Student: The target is the bacterial UPF0311 protein CMM10_06400.

Target sequence: MIELELFFKASLGFGSVVDLGETPAGRRQIMTTDGGQIDSPRLTGVIHSGGADWQIQRQDGTSVLDVRFTIETTSGDLIYVQNAGFRYGSPEVMERIAKGEEVDPESYYFRTVPKFETASPTYDWVNRTIFVAKGIRWPNSAELVVYEVK

Starting minibinder: NEELRRRVDEALRAVEALEAADYADPDYADNLQRLNREAVDIFVAIRAAGVDTEEPRRLLRQVLEILRRLSPLKREFGRTPDGREAARRRLARN

In silico complex, binder last:
């Protein structure tokens, strides 16, 4: 049996959105992040500003997510994150999210597979571990709950 | 060291001001976003300057507390008509 153990919870603020419109890859939307915080027993620190989500809105109604950012811990560890996955719900739900409206987190699917990369001795183990995460989209922010796959 | 203390003190007053402010204030969204960025930047600056003594460690804890206090403001503001309008403007800008 594969087991999950909580790694950390994070909050992220949103910055700007650049909408490229329809490209051969789908509708490309780049949403910058204003940084955030992590306050969890296994990891406490900040998410640096300057990250972004390189989203594709697919014709089947799926948001394909590709978020990249840096974590800096209270001890000064630097961890690179690439968090890819999907957000999907009914057309009505997805339209409300796109308009910046608050939507019940249980009315849509938001799951990702974050990858971590670090030179930190303390967090070296993340370089060879699989993780999964649940996301929650709010009008002005996002929350991420990251689990270690044991 | 003295400059980082001033930035933390100013950020602390700013989060207190946002806690007391009316969400209908046309600058609320920008002020919240700006403070969130500044708090993260202060954290990074404190780490870069070093946390070998109690004073920078105390400043780091204060910045983390500022960030903790910002979290519910982002959620609460986002649930108001003004917060939803700010999010719509951000999403529609491009």
């Amino acid at each position: 049996m594969i087991e999950l153990e909580l790694f950390f919870k994070a909050s992220l603020g949103f910055g700007s959105v650049v909408d490229l419109g329809e490209t051969p890859a789908g509708r490309r939307q780049i949403m910058t992040t204003d940084g955030g915080q992590i306050d969890s027993p296994r990891l406490t620190g900040v998410i640096h500003s300057g990250g972004a989500d390189w989203q594709i809105q697919r014709q089947d109604g799926t948001s394909v997510l590709d978020v990249r950012f840096t974590i800096e811990t209270t001890s000064g560890d630097l961890i690179y994150v690439q968090n890819a996955g999907f957000r999907y719900g009914s057309p009505e739900v997805m339209e409300r999210i796109a308009k910046g409206e608050e939507v019940d987190p249980e009315s849509y699917y938001f799951r990702t597979v974050p990858k971590f990369e670090t030179a930190s001795p303390t967090y070296d183990w993340v370089n060879r571990t699989i993780f999964v995460a649940k996301g929650i989209r709010w009008p002005n922010s996002a929350e991420l709950v990251v689990y270690e796959v044991k | 060291n003295e400059e980082l203390r001033r930035r933390v003190d100013e950020a602390l007053r700013a989060v207190e001001a946002l806690e007391a402010a009316d969400y209908a204030d046309p600058d609320y969204a920008d002020n919240l976003q700006r403070l969130n960025r500044e708090a993260v930047d202060i954290f990074v600056a404190i780490r870069a300057a070093g946390v070998d003594t109690e004073e920078p460690r105390r400043l780091l804890r204060q910045v983390l507390e500022i960030l903790r206090r910002l979290s519910p403001l982002k959620r609460e503001f986002g649930r108001t008509p003004d917060g939803r309008e700010a999010a719509r403007r951000r999403l529609a800008r491009n």

Everything said here about binding comes from computed structures and outcomes, not measurements.

How would you describe the impact of changing binder Gln33 to Met, Arg37 to Asn and Val40 to Tyr?

Tutor: Strongly negative, most likely. Gln33 and Arg37 originally grip target Asp34 through a hydrogen bond and a salt bridge, while Val40 rests against target Val46 and His48. The mutant has no reliable pose, so lost polar bonds and tyrosine's bulk are only suspects.

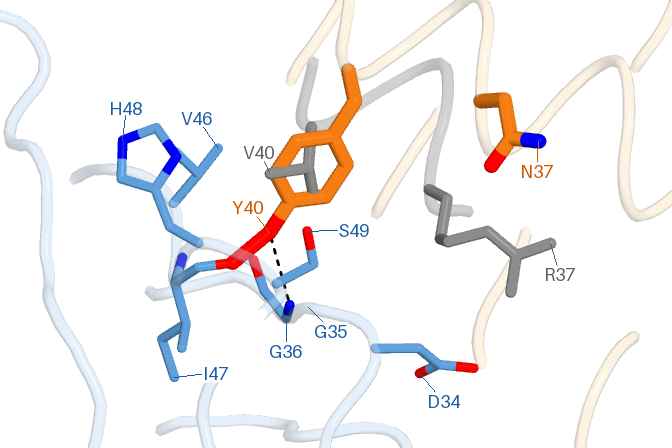
Val40 to Tyr and Arg37 to Asn near target Asp34, Val46 and His48, with old side chains gray, new ones orange and target residues blue. Each close-up shows one of several predicted models, with close polar atoms joined by dashes; some don't hold up in repeat predictions, and the text doesn't count them.

Student: For Lys74 to Gln with Leu91 to Asn, which direction does binding move?

Tutor: Upward: predicted binding improves, making this the parent sequence. In helix 4, Leu91 leans on target Ala98, whereas Asn91 hydrogen-bonds to its backbone, plausibly suiting an exposed polar group. Position 74 only grazes the target either way, but may share the credit.

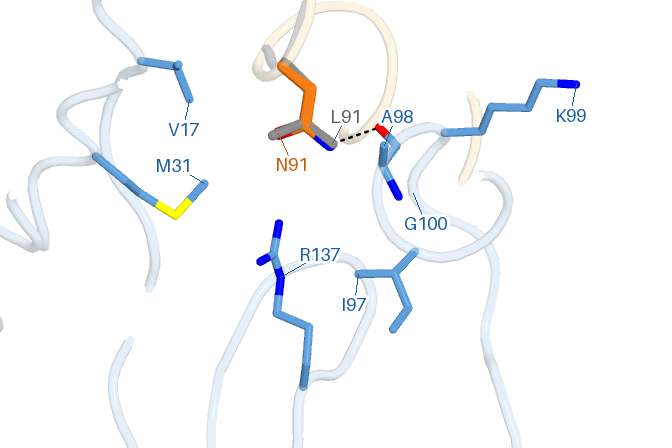
Leu91 to Asn beside target Ala98 and Lys99.

Student: Phe43 to Tyr, Leu64 to Val and Arg79 to Lys: keep or toss?

Tutor: Toss; predicted binding worsens sharply. In helix 2, Phe43 covers target Gly45, Val46 and Glu72 through Thr74. Tyrosine bonds to the backbone there, but binder Arg47 loses packing nearby, suggesting the hydroxyl disturbs a close fit. Lys79 also loses the salt bridge to target Glu102, while position 64 remains marginal.

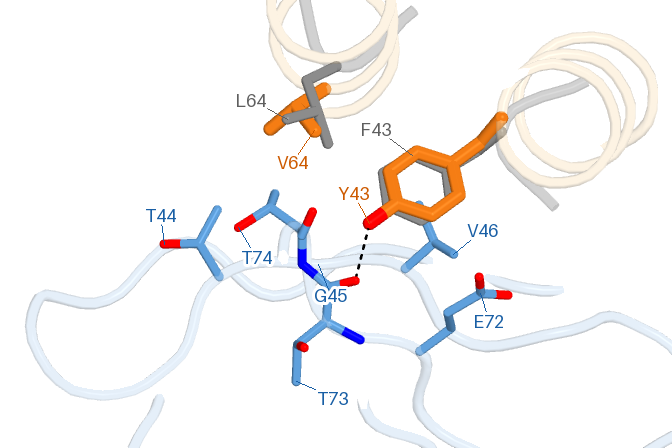
Phe43 to Tyr and Leu64 to Val near target Val46, Glu72 and Thr74.

Student: How would binding shift with Arg68 to Ser, Ala86 to Ser and Arg88 to Asp?

Tutor: It would likely weaken. Ser68 gains a backbone hydrogen bond with target Gln37, Ser86 brushes target Asn140, and Asp88 loses a faint contact with target Lys99. The whole binder shifts, which obscures the cause.

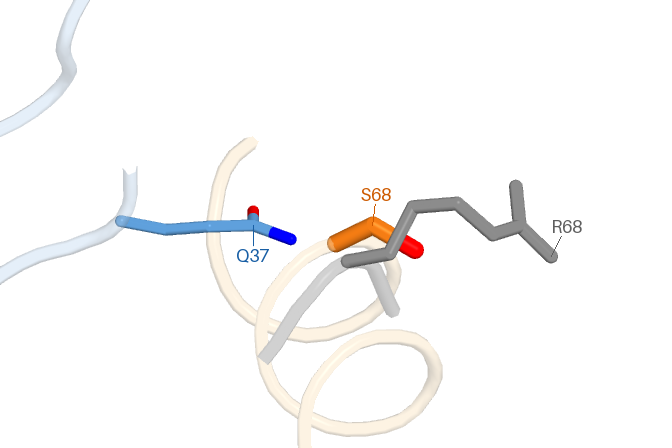
Arg68 to Ser beside target Gln37.

Student: Should I order Val40 to Ala with Arg90 to Asn? Is it better or worse than the parent sequence?

Tutor: Much worse, by prediction. Arg90 lies against target Phe14 and Gly15 and hydrogen-bonds to target Asn140 and the Pro139 backbone; asparagine keeps only a glancing contact. Ala40 gives up valine's packing on target Gly35, Val46 and His48. Both seem too short.

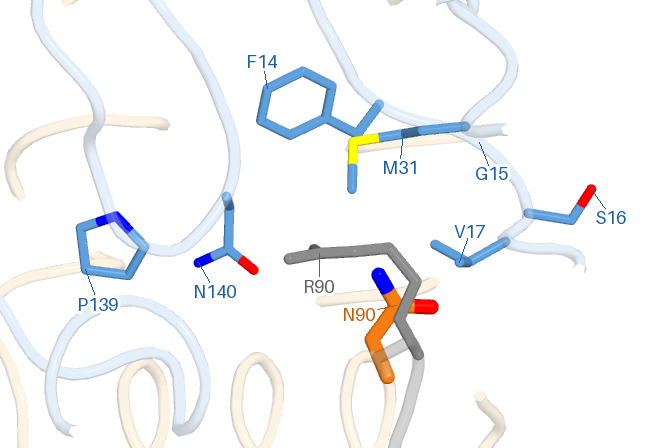
Arg90 to Asn near target Phe14, Gly15, Pro139 and Asn140.

Student: What is the impact of Arg47 to Tyr, Arg68 to Ile and Phe77 to Leu?

Tutor: Very negative, most likely. Arg47 runs along target Glu72 and the Thr74 to Gly76 loop, bonding to two backbone positions. Tyrosine keeps one bond and less packing, perhaps lacking arginine's flexibility and multiple donors. Ile68 gains contact with target Asp39, and position 77 stays peripheral.

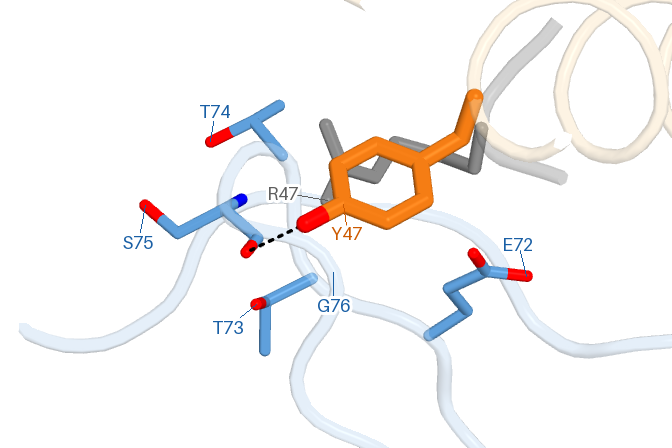
Arg47 to Tyr beside target Glu72, Thr74, Ser75 and Gly76.

Student: Which way does binding go with Arg90 to His and Asn94 to Tyr?

Tutor: Downward: modelled binding deteriorates. Histidine also loses the hydrogen bonds to target Pro139 and Asn140. Arginine's reach apparently outweighs any repulsion from nearby target Arg137. At the binder's tip, Tyr94 trades contact with target Asp19 for Ala98.

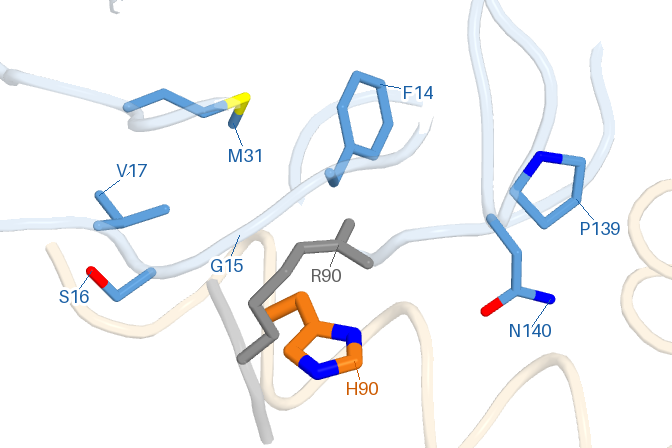
Arg90 to His near target Gly15, Pro139 and Asn140.

Student: Keep or toss Asn36 to Leu with Arg93 to Tyr?

Tutor: Keep; predicted binding improves, and this becomes the parent sequence. Asn36 hydrogen-bonds to the backbone of target Asp34 and Gly35. Leucine instead packs against both and Gly13, plausibly because glycines leave a flat surface to cover. Binder Gln33 gains bonds to the target's Phe14 and Gly15 backbone. Tyr93 brushes target Val17, where arginine had no lasting contact, and may contribute too.

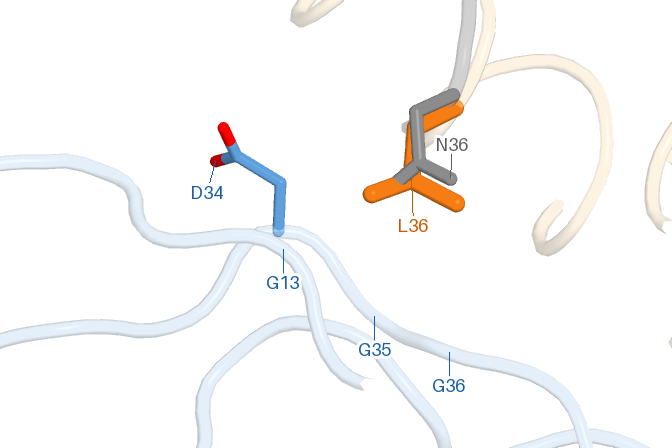
Asn36 to Leu against target Gly13, Asp34 and Gly35.

Student: What if the binder took on Asn31 to Arg, Asp41 to Asn and Arg68 to Ser?

Tutor: Binding would probably strengthen, so all three join the parent sequence. Position 68 exchanges a salt bridge to target Asp39 for a backbone bond with Gln37, and binder Tyr93 settles against target Ala98 and Lys99. Position 31 stays clear of the target, and 41 just skims target Ser49. Ser68 also appeared in a weaker mutant, so it cannot take sole credit.

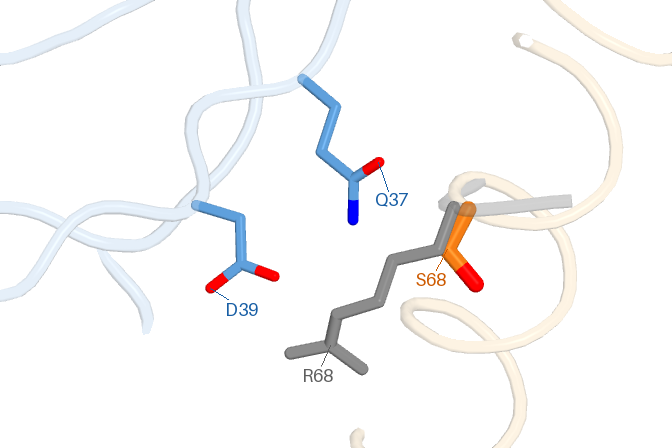
Arg68 to Ser near target Gln37 and Asp39.

Student: Would Val44 to Ile with Arg79 to Lys be a better or worse order?

Tutor: Worse; expected binding drops. Either residue at 44 packs against target His48. Lys79 still touches target Glu102 but loses the salt bridge, a possible cause.

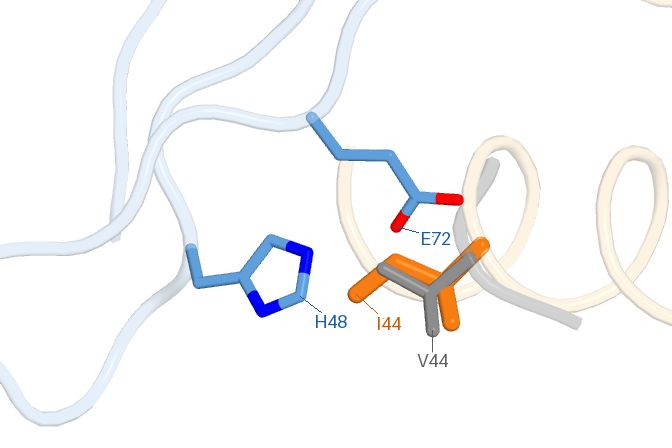
Val44 to Ile beside target His48 and Glu72.

Student: How would you rate Arg79 to Lys with Arg84 to Asn?

Tutor: Negative, most likely. Lys79 adds contact with target Trp138 but again lacks the salt bridge. In helix 4, Arg84 rests on target Glu101, which the shorter, neutral asparagine only grazes. Both changes may loosen the hold on this acidic loop.

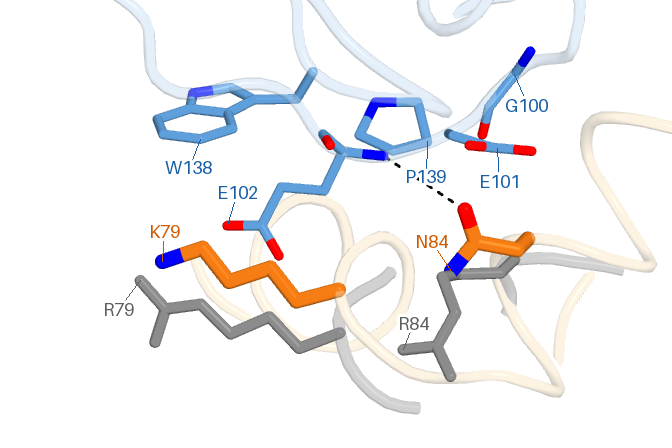
Arg84 to Asn and Arg79 to Lys near target Glu101, Glu102 and Trp138.

Student: In which direction do Asp30 to Glu, Gln33 to Ser and Arg79 to Lys move binding?

Tutor: Neither, by prediction, so the parent sequence stays. Ser33 keeps the hydrogen bond to target Asp34 but loses those to Phe14 and Gly15, and position 30 makes no lasting contact. Lys79 again drops its salt bridge, so that loss is not always costly. The contacts don't explain this tolerance.

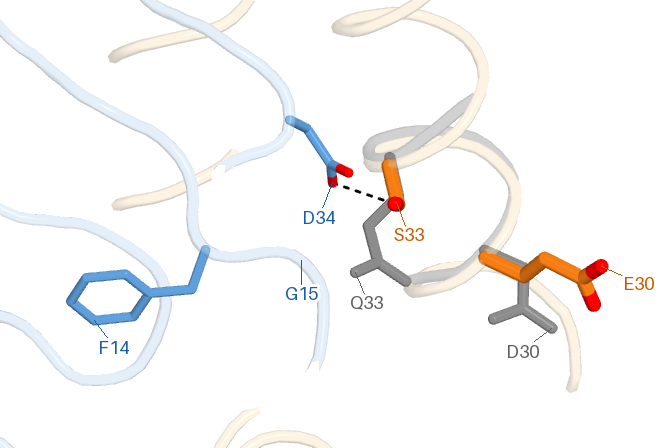
Gln33 to Ser and Asp30 to Glu, with target Phe14, Gly15 and Asp34.

Student: Val44 to Ile with Arg61 to Glu: keep or toss?

Tutor: Either; predicted binding is about the same, and the parent sequence stands. Isoleucine meets target His48 as valine does, and position 61 stays off the interface. The extra carbon appears to add little.

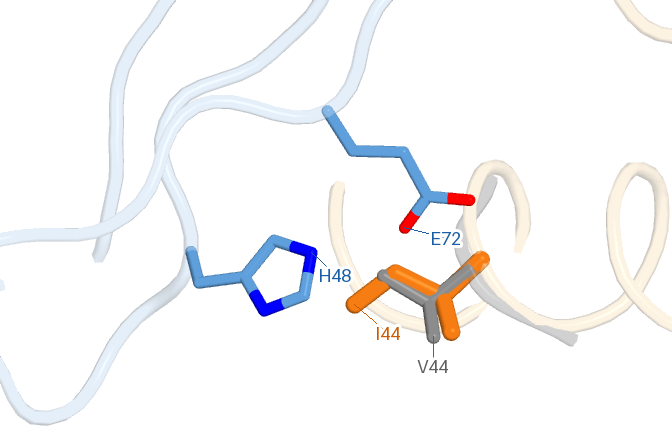
Val44 to Ile near target His48 and Glu72.

Student: How would binding respond to Phe43 to Arg and Leu64 to Met?

Tutor: It would likely weaken greatly, and no dependable pose emerges. In the parent sequence, Phe43 packs on target Val46 and Glu72 through Thr74, while Leu64 has a backbone bond with target Gln37. Putting a charge where the ring sat is a plausible cause, though methionine may contribute.

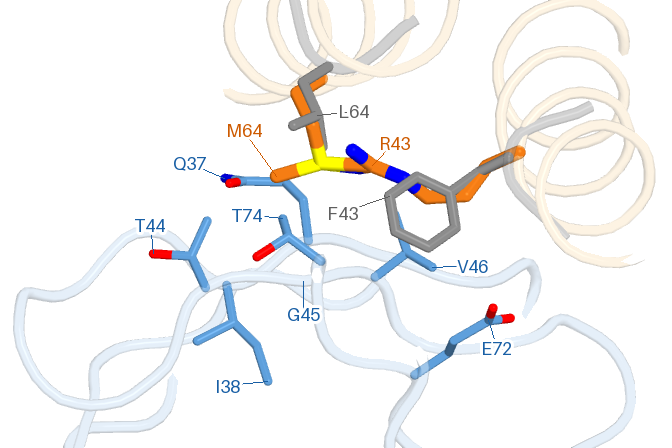
Phe43 to Arg and Leu64 to Met near target Gln37, Val46 and Thr74.

Student: Is Asn1 to Gly, Val44 to Ile and Arg84 to Asn better or worse to order?

Tutor: Worse; computed binding falls. Position 1 makes no lasting contact, and Ile44 still meets target His48. Asn84 packs on target Gly100 instead of Glu101, and binder Tyr93 loses target Ala98 and Lys99. Both Asn84 mutants fare worse, suggesting arginine helps seat this end of the binder.

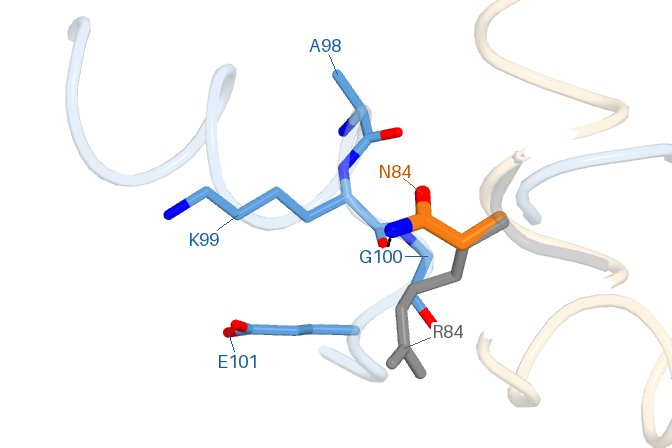
Arg84 to Asn beside target Gly100 and Glu101.

Student: Which design is best overall?

Tutor: The one carrying Asn31 to Arg, Asn36 to Leu, Asp41 to Asn, Arg68 to Ser, Lys74 to Gln, Leu91 to Asn and Arg93 to Tyr. It is predicted to bind far better than the start, with a confidently modelled interface.

Its sequence: NEELRRRVDEALRAVEALEAADYADPDYADRLQRLLREAVNIFVAIRAAGVDTEEPRRLLRQVLEILSRLSPLQREFGRTPDGREAARRRNAYN

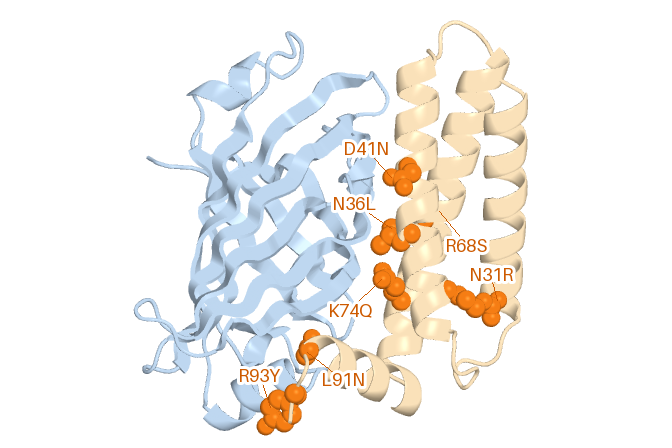
The whole final complex, with the target pale blue, the binder pale orange and side chains that differ from the start as orange spheres.

Student: So what does this target want from a binder?

Tutor: The predictions favor nonpolar packing along helix 2: Leu36 over the target's glycines, Val40 and Val44 against target His48, and Phe43 on target Val46 and Thr74. Beside these, a hydrogen-bonding residue at 33 and Arg37 hold target Asp34.

They also favor long arginines: 47 and 90 for bonds to the target's loops, 84 beside target Glu101 and, less decisively, 79 beside Glu102. Asn91 and Tyr93 suit the target helix around Ala98.

Since replacements came in groups, individual blame is tentative, but the predictions argue against adding a hydroxyl or charge at 43, making 40 much larger or smaller, and replacing the arginines at 47, 84 or 90 with side chains of shorter reach.